Side-chain replacements in an antibody Fv designed against a ribonuclease P protein

The target, the ribonuclease P protein component from Eubacteriales, had this sequence: MNSSETLKLNKDFKRLYYRGKCAVSHTVVIYVQKNRTGRNRIGLTCGKAVGKAFLRNRAKRLMRESYRTLSPDIKKGYDIVIIARSAIREKKCGDVLKDLRFAMGKLDMLL

The starting Fv had these variable domains: VH: EVKLQESGAELVKPGASVKLSCKASGYTSRLPPADWVKQRPGQGLEWIGNIDTLLGGINYNEKFKNKATLTVDTSSSTAYMQLSSLTSDDSAVYYCAREGPLSPDYNGNGLAFWGQGTSVTVSS VL: DIVMTQSQKFMSTSVGDRVSITCKASQNIDNYLSWYQQKPGKSPKPLIYWASSRHTGVPDRFTGSRSGTDFTLTISNVQSEDLADYFCEQVYDVYSTFGAGTKLELK

Here is the predicted structure of the unmutated complex.
Amino acid sequence: MNSSETLKLNKDFKRLYYRGKCAVSHTVVIYVQKNRTGRNRIGLTCGKAVGKAFLRNRAKRLMRESYRTLSPDIKKGYDIVIIARSAIREKKCGDVLKDLRFAMGKLDMLL
Amino acid sequence: EVKLQESGAELVKPGASVKLSCKASGYTSRLPPADWVKQRPGQGLEWIGNIDTLLGGINYNEKFKNKATLTVDTSSSTAYMQLSSLTSDDSAVYYCAREGPLSPDYNGNGLAFWGQGTSVTVSS
Amino acid sequence: DIVMTQSQKFMSTSVGDRVSITCKASQNIDNYLSWYQQKPGKSPKPLIYWASSRHTGVPDRFTGSRSGTDFTLTISNVQSEDLADYFCEQVYDVYSTFGAGTKLELK
Repeated sequence: MNSSETLKLNKDFKRLYYRGKCAVSHTVVIYVQKNRTGRNRIGLTCGKAVGKAFLRNRAKRLMRESYRTLSPDIKKGYDIVIIARSAIREKKCGDVLKDLRFAMGKLDMLL
Repeated sequence: EVKLQESGAELVKPGASVKLSCKASGYTSRLPPADWVKQRPGQGLEWIGNIDTLLGGINYNEKFKNKATLTVDTSSSTAYMQLSSLTSDDSAVYYCAREGPLSPDYNGNGLAFWGQGTSVTVSS
Repeated sequence: DIVMTQSQKFMSTSVGDRVSITCKASQNIDNYLSWYQQKPGKSPKPLIYWASSRHTGVPDRFTGSRSGTDFTLTISNVQSEDLADYFCEQVYDVYSTFGAGTKLELK
């Protein structure tokens, strides 16, 4: 993902947490909010509860790859934050993709 | 604004149990509350554990796994810590705290938000 | 367990001085280190994350640095309100550990 497709500022994350729609799955939580750019901007977050730094880095890779796979099926024009949950440390990319698709479906984010 | 509001001070007898609470408000009420930290008078900080409030995933410091029990009530955005079989060594201030996801590729930045602390005093 | 050592328990300073507080990790923790300030009767306040990044609202006279497993919090132009306890924390492991703290006192 290039820098124009990435959420970068704390204010953007805070806005999504306050005003965004939320869906929860086993491995990830997502927040979404319509933006005005016509393109999706994505933020990936992973807290210490997931594990040591290498496990946190793995979790971010799983979420990034799952998003890349799912993105052709996602509605455009949204700011999106994906948050790893601790369960992700024991899962594979296919599990995370399934959870991300489930969460996006709950928020009416699938084409 | 993020707020973590902890329950009031406790004075308890040895052998008793106590249940402390931490209520999140602001944008953190929609995120898992996270970590508990102990501080004895004049001493440093000890990490007790954390809890994923949405699935209940829990990590304990081994020192505290038979002392503390972490639970959550997602409907009230409240985390709980029960301390059992209290002794004078358990007399301390107990903080709830959490990380803040601040940027893309966030990968742990410590405890950004702290409650005011709950004083527990164990006396005969 | 990852041990965080703050070798100086007390440091004396004067307003306007430059002071450095050190913290050493017992193993490589990359840059996963946070600094906190705590005043008596108050909860800790976050200062630095990722060894050198300031939290929002923290004055730029607070700077953090890393050399290998040695970490330093530097306070330039010390103010009276900076007299407090300072703790480091490793956030490399899920099981966090803290340094024992360094109390900054006025001469």

Antibody residues are marked HC (heavy chain) or LC (light chain) and numbered sequentially along each chain, not by an antibody numbering scheme. Unmarked residues belong to the target. All structures and binding outcomes here came from computation, not experiment.

The site combined an aromatic patch (Phe13, Tyr17, Tyr18, Tyr31), aliphatic strand residues (Val24, Val29) and many basic side chains, including Lys48, Lys52, Arg56, Lys60 and Arg85. Each step was compared with the reference, the best design up to that point, which was initially the starting Fv.

The first step was HC L54R, in CDR-H2. The leucine had packed against Val24 and Val29, with a backbone hydrogen bond to Arg85. Predicted affinity decreased sharply, and no reliable binding pose emerged. Arginine probably suited neither the nonpolar valines nor the positive charge of Arg85.

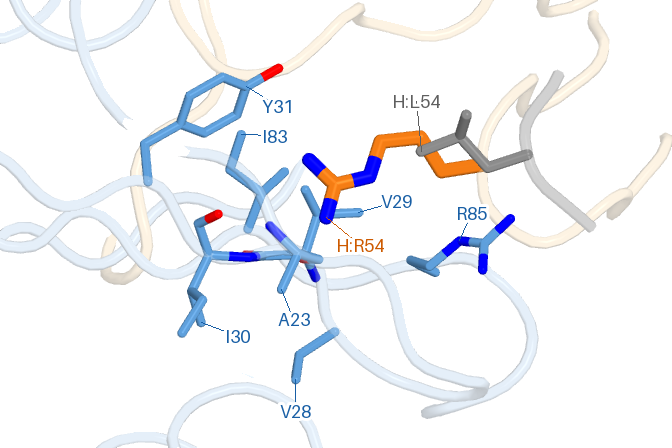
HC L54R near Val29, Tyr31 and Arg85, with the old side chain gray, the new one orange and target residues blue. These views use one predicted model apiece and draw its polar contacts as dashes; the text follows the consensus of the predictions, so the two can differ.

HC E99W replaced a CDR-H3 glutamate that lay against Gly47 and Lys48 and hydrogen-bonded to the Lys48 backbone. Computed binding went far down, leaving the complex without a dependable model. Tryptophan removed a negative charge beside a lysine and may also have been too bulky.

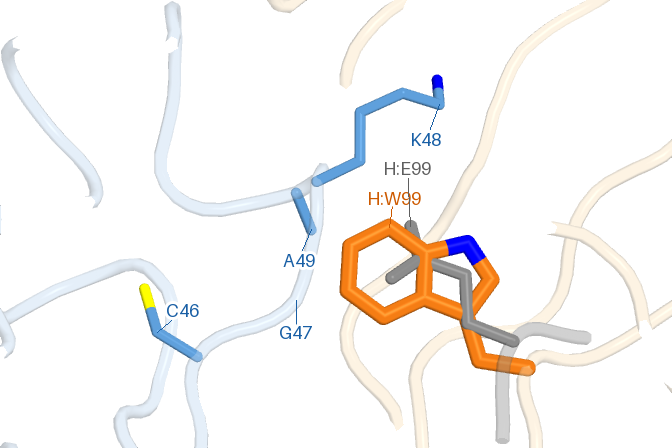
HC E99W beside Gly47 and Lys48.

One step combined HC N59Q, HC G108R and LC Y92F. HC Asn59 had only grazed Ala49 and Arg89, and HC Gly108 had grazed Arg56, while LC Tyr92 packed on Ala53 and made backbone hydrogen bonds with Ala53 and Arg56. Predicted affinity decreased. The pose was uncertain, and although a new arginine near Arg56 could have been repelled, no single replacement could be blamed.

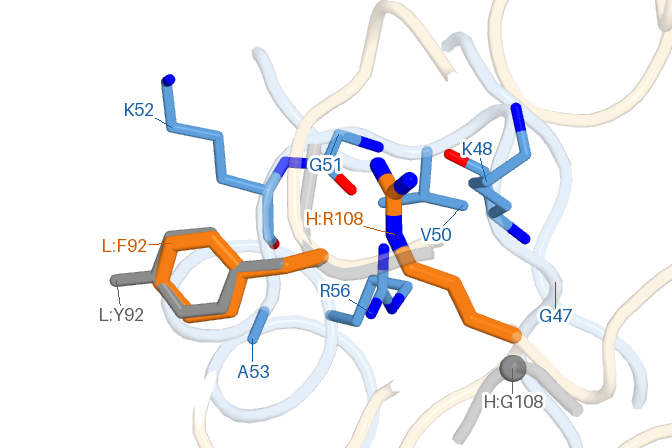
LC Y92F and HC G108R near Lys52, Ala53 and Arg56.

HC D52K, HC L102Y and LC Y32G were also tested together. HC Asp52 had no lasting target contact, HC Leu102 brushed Phe13, and LC Tyr32 rested on Ala53. The result was a large drop in computed binding, with no trustworthy pose. Reversing a charge near a basic surface and deleting a packing ring were both plausible, but inseparable, causes.

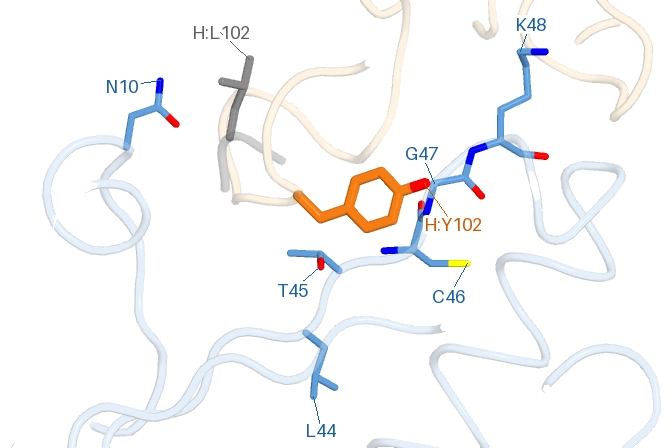
HC L102Y with Asn10 and the stretch from Leu44 to Lys48.

HC D52M changed that same noncontacting aspartate alone. Computed binding went down, and the Fv could not be placed with confidence. Contacts did not explain the loss, though the acid may have complemented the basic target from a distance.

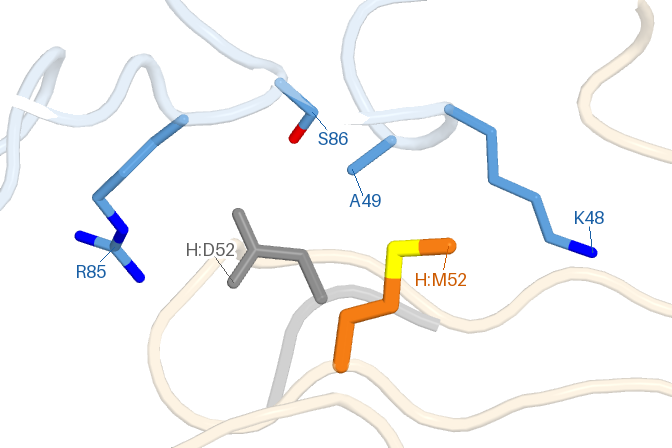
HC D52M near Lys48, Ala49, Arg85 and Ser86.

HC D52F put an aromatic ring in place of the aspartate. Predicted affinity decreased, again without a settled pose. Like methionine, phenylalanine added bulk and removed charge, and either change might have mattered.

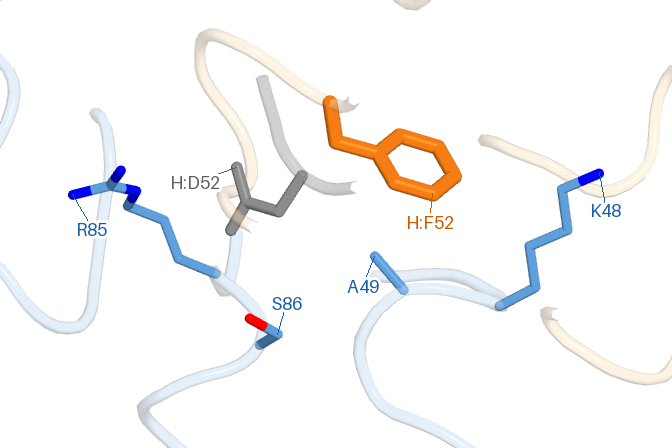
HC D52F near Lys48, Ala49, Arg85 and Ser86.

Next came HC Y27V, HC N50W and HC D52Y together. HC Tyr27 had packed against Lys14, Tyr17 and Tyr18, HC Asn50 had lightly touched Lys48 and Ala49, and HC Asp52 had no steady partner. This variant's computed binding went down, and its pose was unresolved. The effects could not be separated, but every variant lacking HC Asp52 had now fared worse, suggesting a preference for a small or acidic residue there.

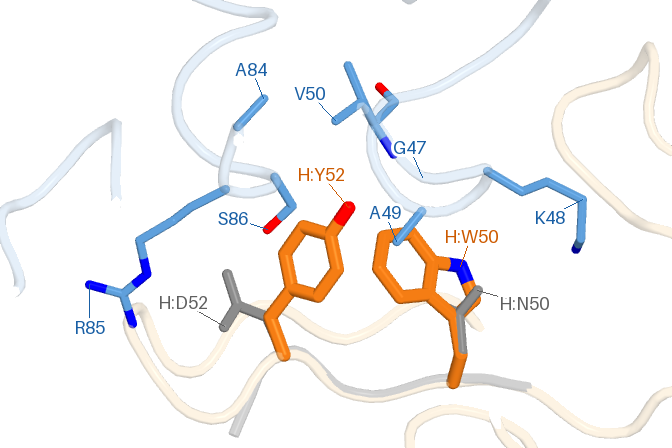
HC N50W and HC D52Y near Lys48, Ala49 and Arg85.

LC S96Y replaced a CDR-L3 serine that hydrogen-bonded to Lys48. A decrease in predicted affinity followed, with no convincing pose. Tyrosine also has a hydroxyl, but its ring probably held that group too far out and crowded the lysine.

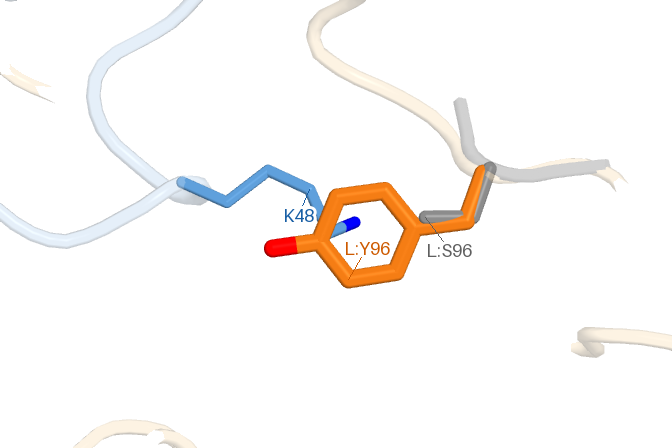
LC S96Y beside Lys48.

HC P101L altered a CDR-H3 proline that made no consistent contact with the target. Predicted affinity increased, and the variant became the reference. The leucine packed against Lys14, while HC Tyr27 lost its contacts with Lys14 and Tyr18, and HC Arg30 lost a hydrogen bond to the Tyr17 backbone. Leucine probably reached the nonpolar stem of the lysine where proline could not, and it may also have freed the loop backbone.

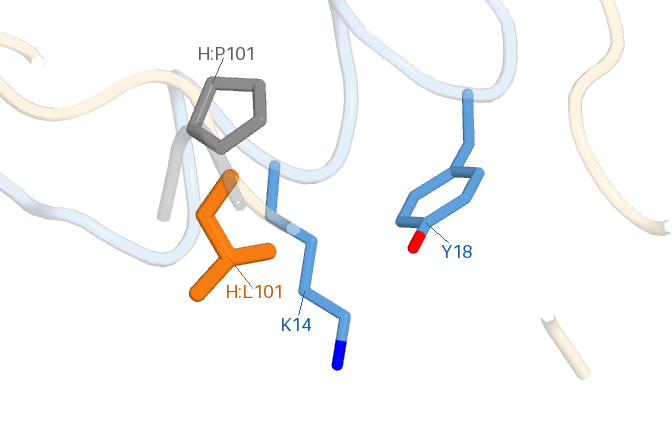
HC P101L beside Lys14 and Tyr18.

On this new reference, LC D93K changed an aspartate in slight contact with Lys48 and Lys52. Computed binding went down steeply, and no credible pose was found. Placing a lysine beside two others likely turned attraction into repulsion, even though direct contact had been minor.

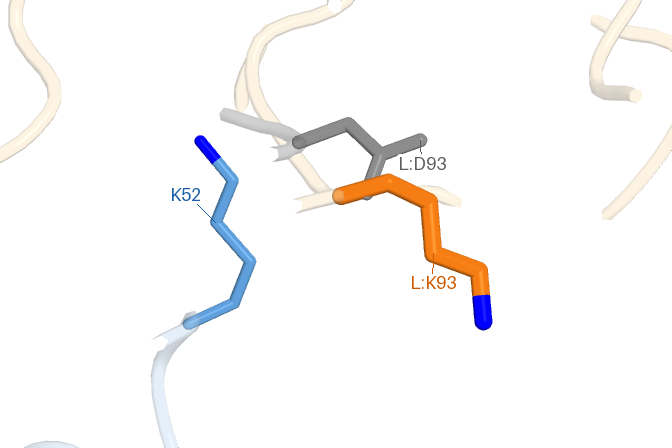
LC D93K beside Lys52.

HC N107P replaced a CDR-H3 residue that, in the reference, shared a backbone-to-backbone hydrogen bond with Cys46. Predicted affinity decreased greatly, and the binding mode became uncertain. Proline lacks an amide hydrogen and restricts backbone angles, so it probably disrupted the loop's pairing with this target strand.

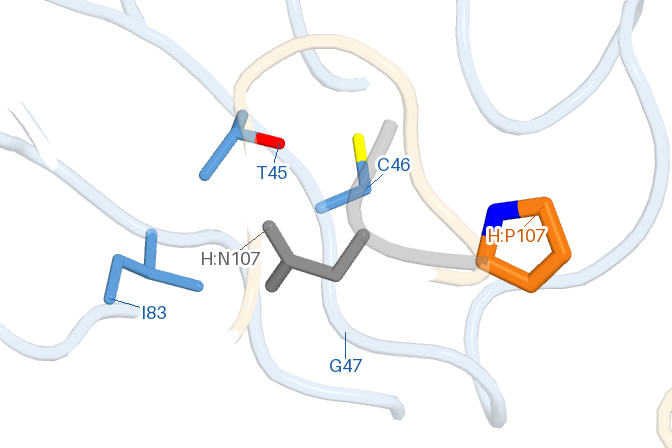
HC N107P near Thr45, Cys46 and Gly47.

HC L102F exchanged a leucine that by then packed against Phe13, Tyr17 and Ile83. Computed binding went up, and this design, carrying HC P101L as well, became the reference. The phenylalanine lay against Asn10, Phe13 and Lys14. HC Tyr27 regained Lys14 and Tyr18, and HC Arg30 bonded to the Tyr18 backbone, although contacts of HC Ser103 with Thr45 and HC Pro104 with Lys8 were lost. The broader ring plausibly fitted the aromatic patch better. Tyrosine had been tried here only alongside other replacements, so its own effect remained unknown.

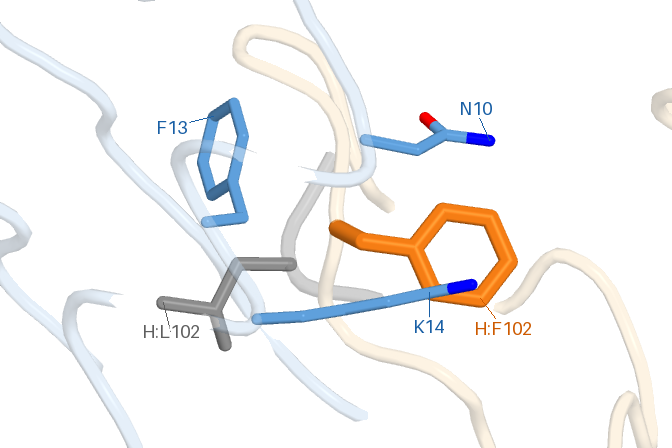
HC L102F beside Asn10, Phe13 and Lys14.

HC L31Y, HC T53S and LC Y92V were then made at once. HC Leu31 had packed on Tyr17 and Tyr31, HC Thr53 had skimmed Arg85, and LC Tyr92 had packed on Ala53 and bonded to its backbone. The trio increased predicted affinity and was carried into the reference.

The pose shifted. HC Tyr31 only brushed Val24, HC Ser53 made a backbone hydrogen bond with Arg85, and LC Val92 packed on Lys52 and made a backbone hydrogen bond with Arg56. HC Asp35 and HC Glu99 both gained salt bridges to Lys48, and HC Leu55 met Gly47. Meanwhile, HC Tyr27 left Lys14, and HC Arg30 lost its bonds to Tyr18 and Gly20. The benefit may have come from reseating the Fv around Lys48, and it could not be assigned to any one replacement.

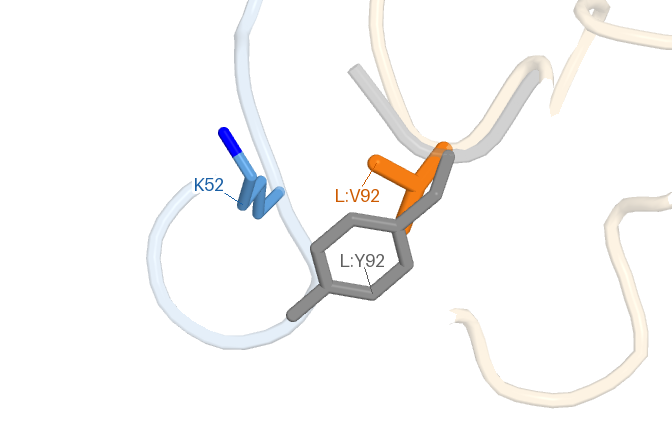
LC Y92V beside Lys52.

HC Y106V replaced a tyrosine that packed against Lys48 and Arg56 and made a backbone hydrogen bond with Thr45. Computed binding went down by a wide margin, so the reference was kept. In a shifted pose, the valine made only glancing contact with Thr45 and Lys60. HC Tyr27 returned to Lys14, but HC Ser53, HC Leu55 and HC Phe102 lost contacts with Arg85, Gly47 and Phe13, respectively. The ring had probably anchored the loop against the two long basic side chains, which valine was too short to reach.

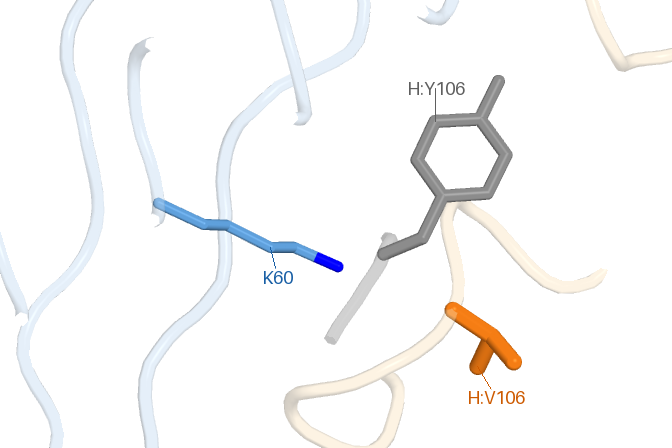
HC Y106V beside Lys60.

The best design thus carried HC L31Y, HC T53S, HC P101L, HC L102F and LC Y92V. Its interface was modelled with confidence, and its predicted affinity was far above that of the starting Fv.

Its sequence was: VH: EVKLQESGAELVKPGASVKLSCKASGYTSRYPPADWVKQRPGQGLEWIGNIDSLLGGINYNEKFKNKATLTVDTSSSTAYMQLSSLTSDDSAVYYCAREGLFSPDYNGNGLAFWGQGTSVTVSS VL: DIVMTQSQKFMSTSVGDRVSITCKASQNIDNYLSWYQQKPGKSPKPLIYWASSRHTGVPDRFTGSRSGTDFTLTISNVQSEDLADYFCEQVVDVYSTFGAGTKLELK

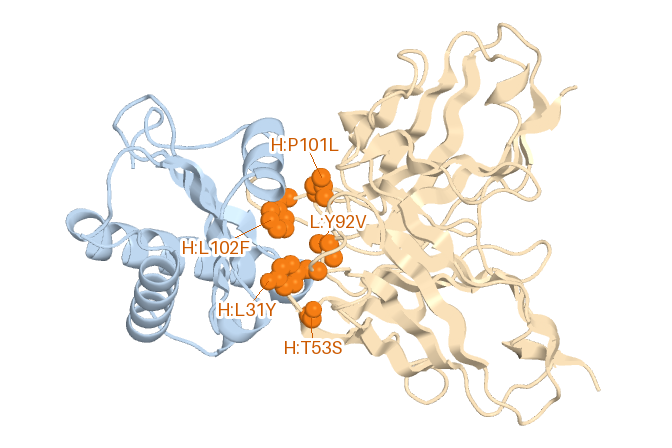
The final complex, with the target pale blue, the Fv pale orange and side chains that differ from the start as orange spheres.

Overall, the predictions favored large nonpolar side chains on the target's hydrophobic patches. In the final model, HC Leu101 covered Lys14, Tyr17 and Tyr18, HC Phe102 packed on Phe13, Tyr17, Tyr31 and Ile83, and HC Leu54 rested on Val24 and Val29. They also favored acids facing the lysines: HC Asp35 and HC Glu99 paired with Lys48, LC Asp93 with Lys52, and HC Asp105 with Lys60, although HC Asp35 and HC Asp105 were never varied. Between these regions, CDR-H3 hydrogen-bonded along the strand from Leu44 to Cys46, with an aromatic ring at HC 106 lying against Lys48 and Arg56.

The predictions disfavored positive charge at HC 54 or LC 93, large uncharged replacements for HC Asp52, HC Glu99 or LC Ser96, proline at HC 107, and a short side chain in place of HC Tyr106.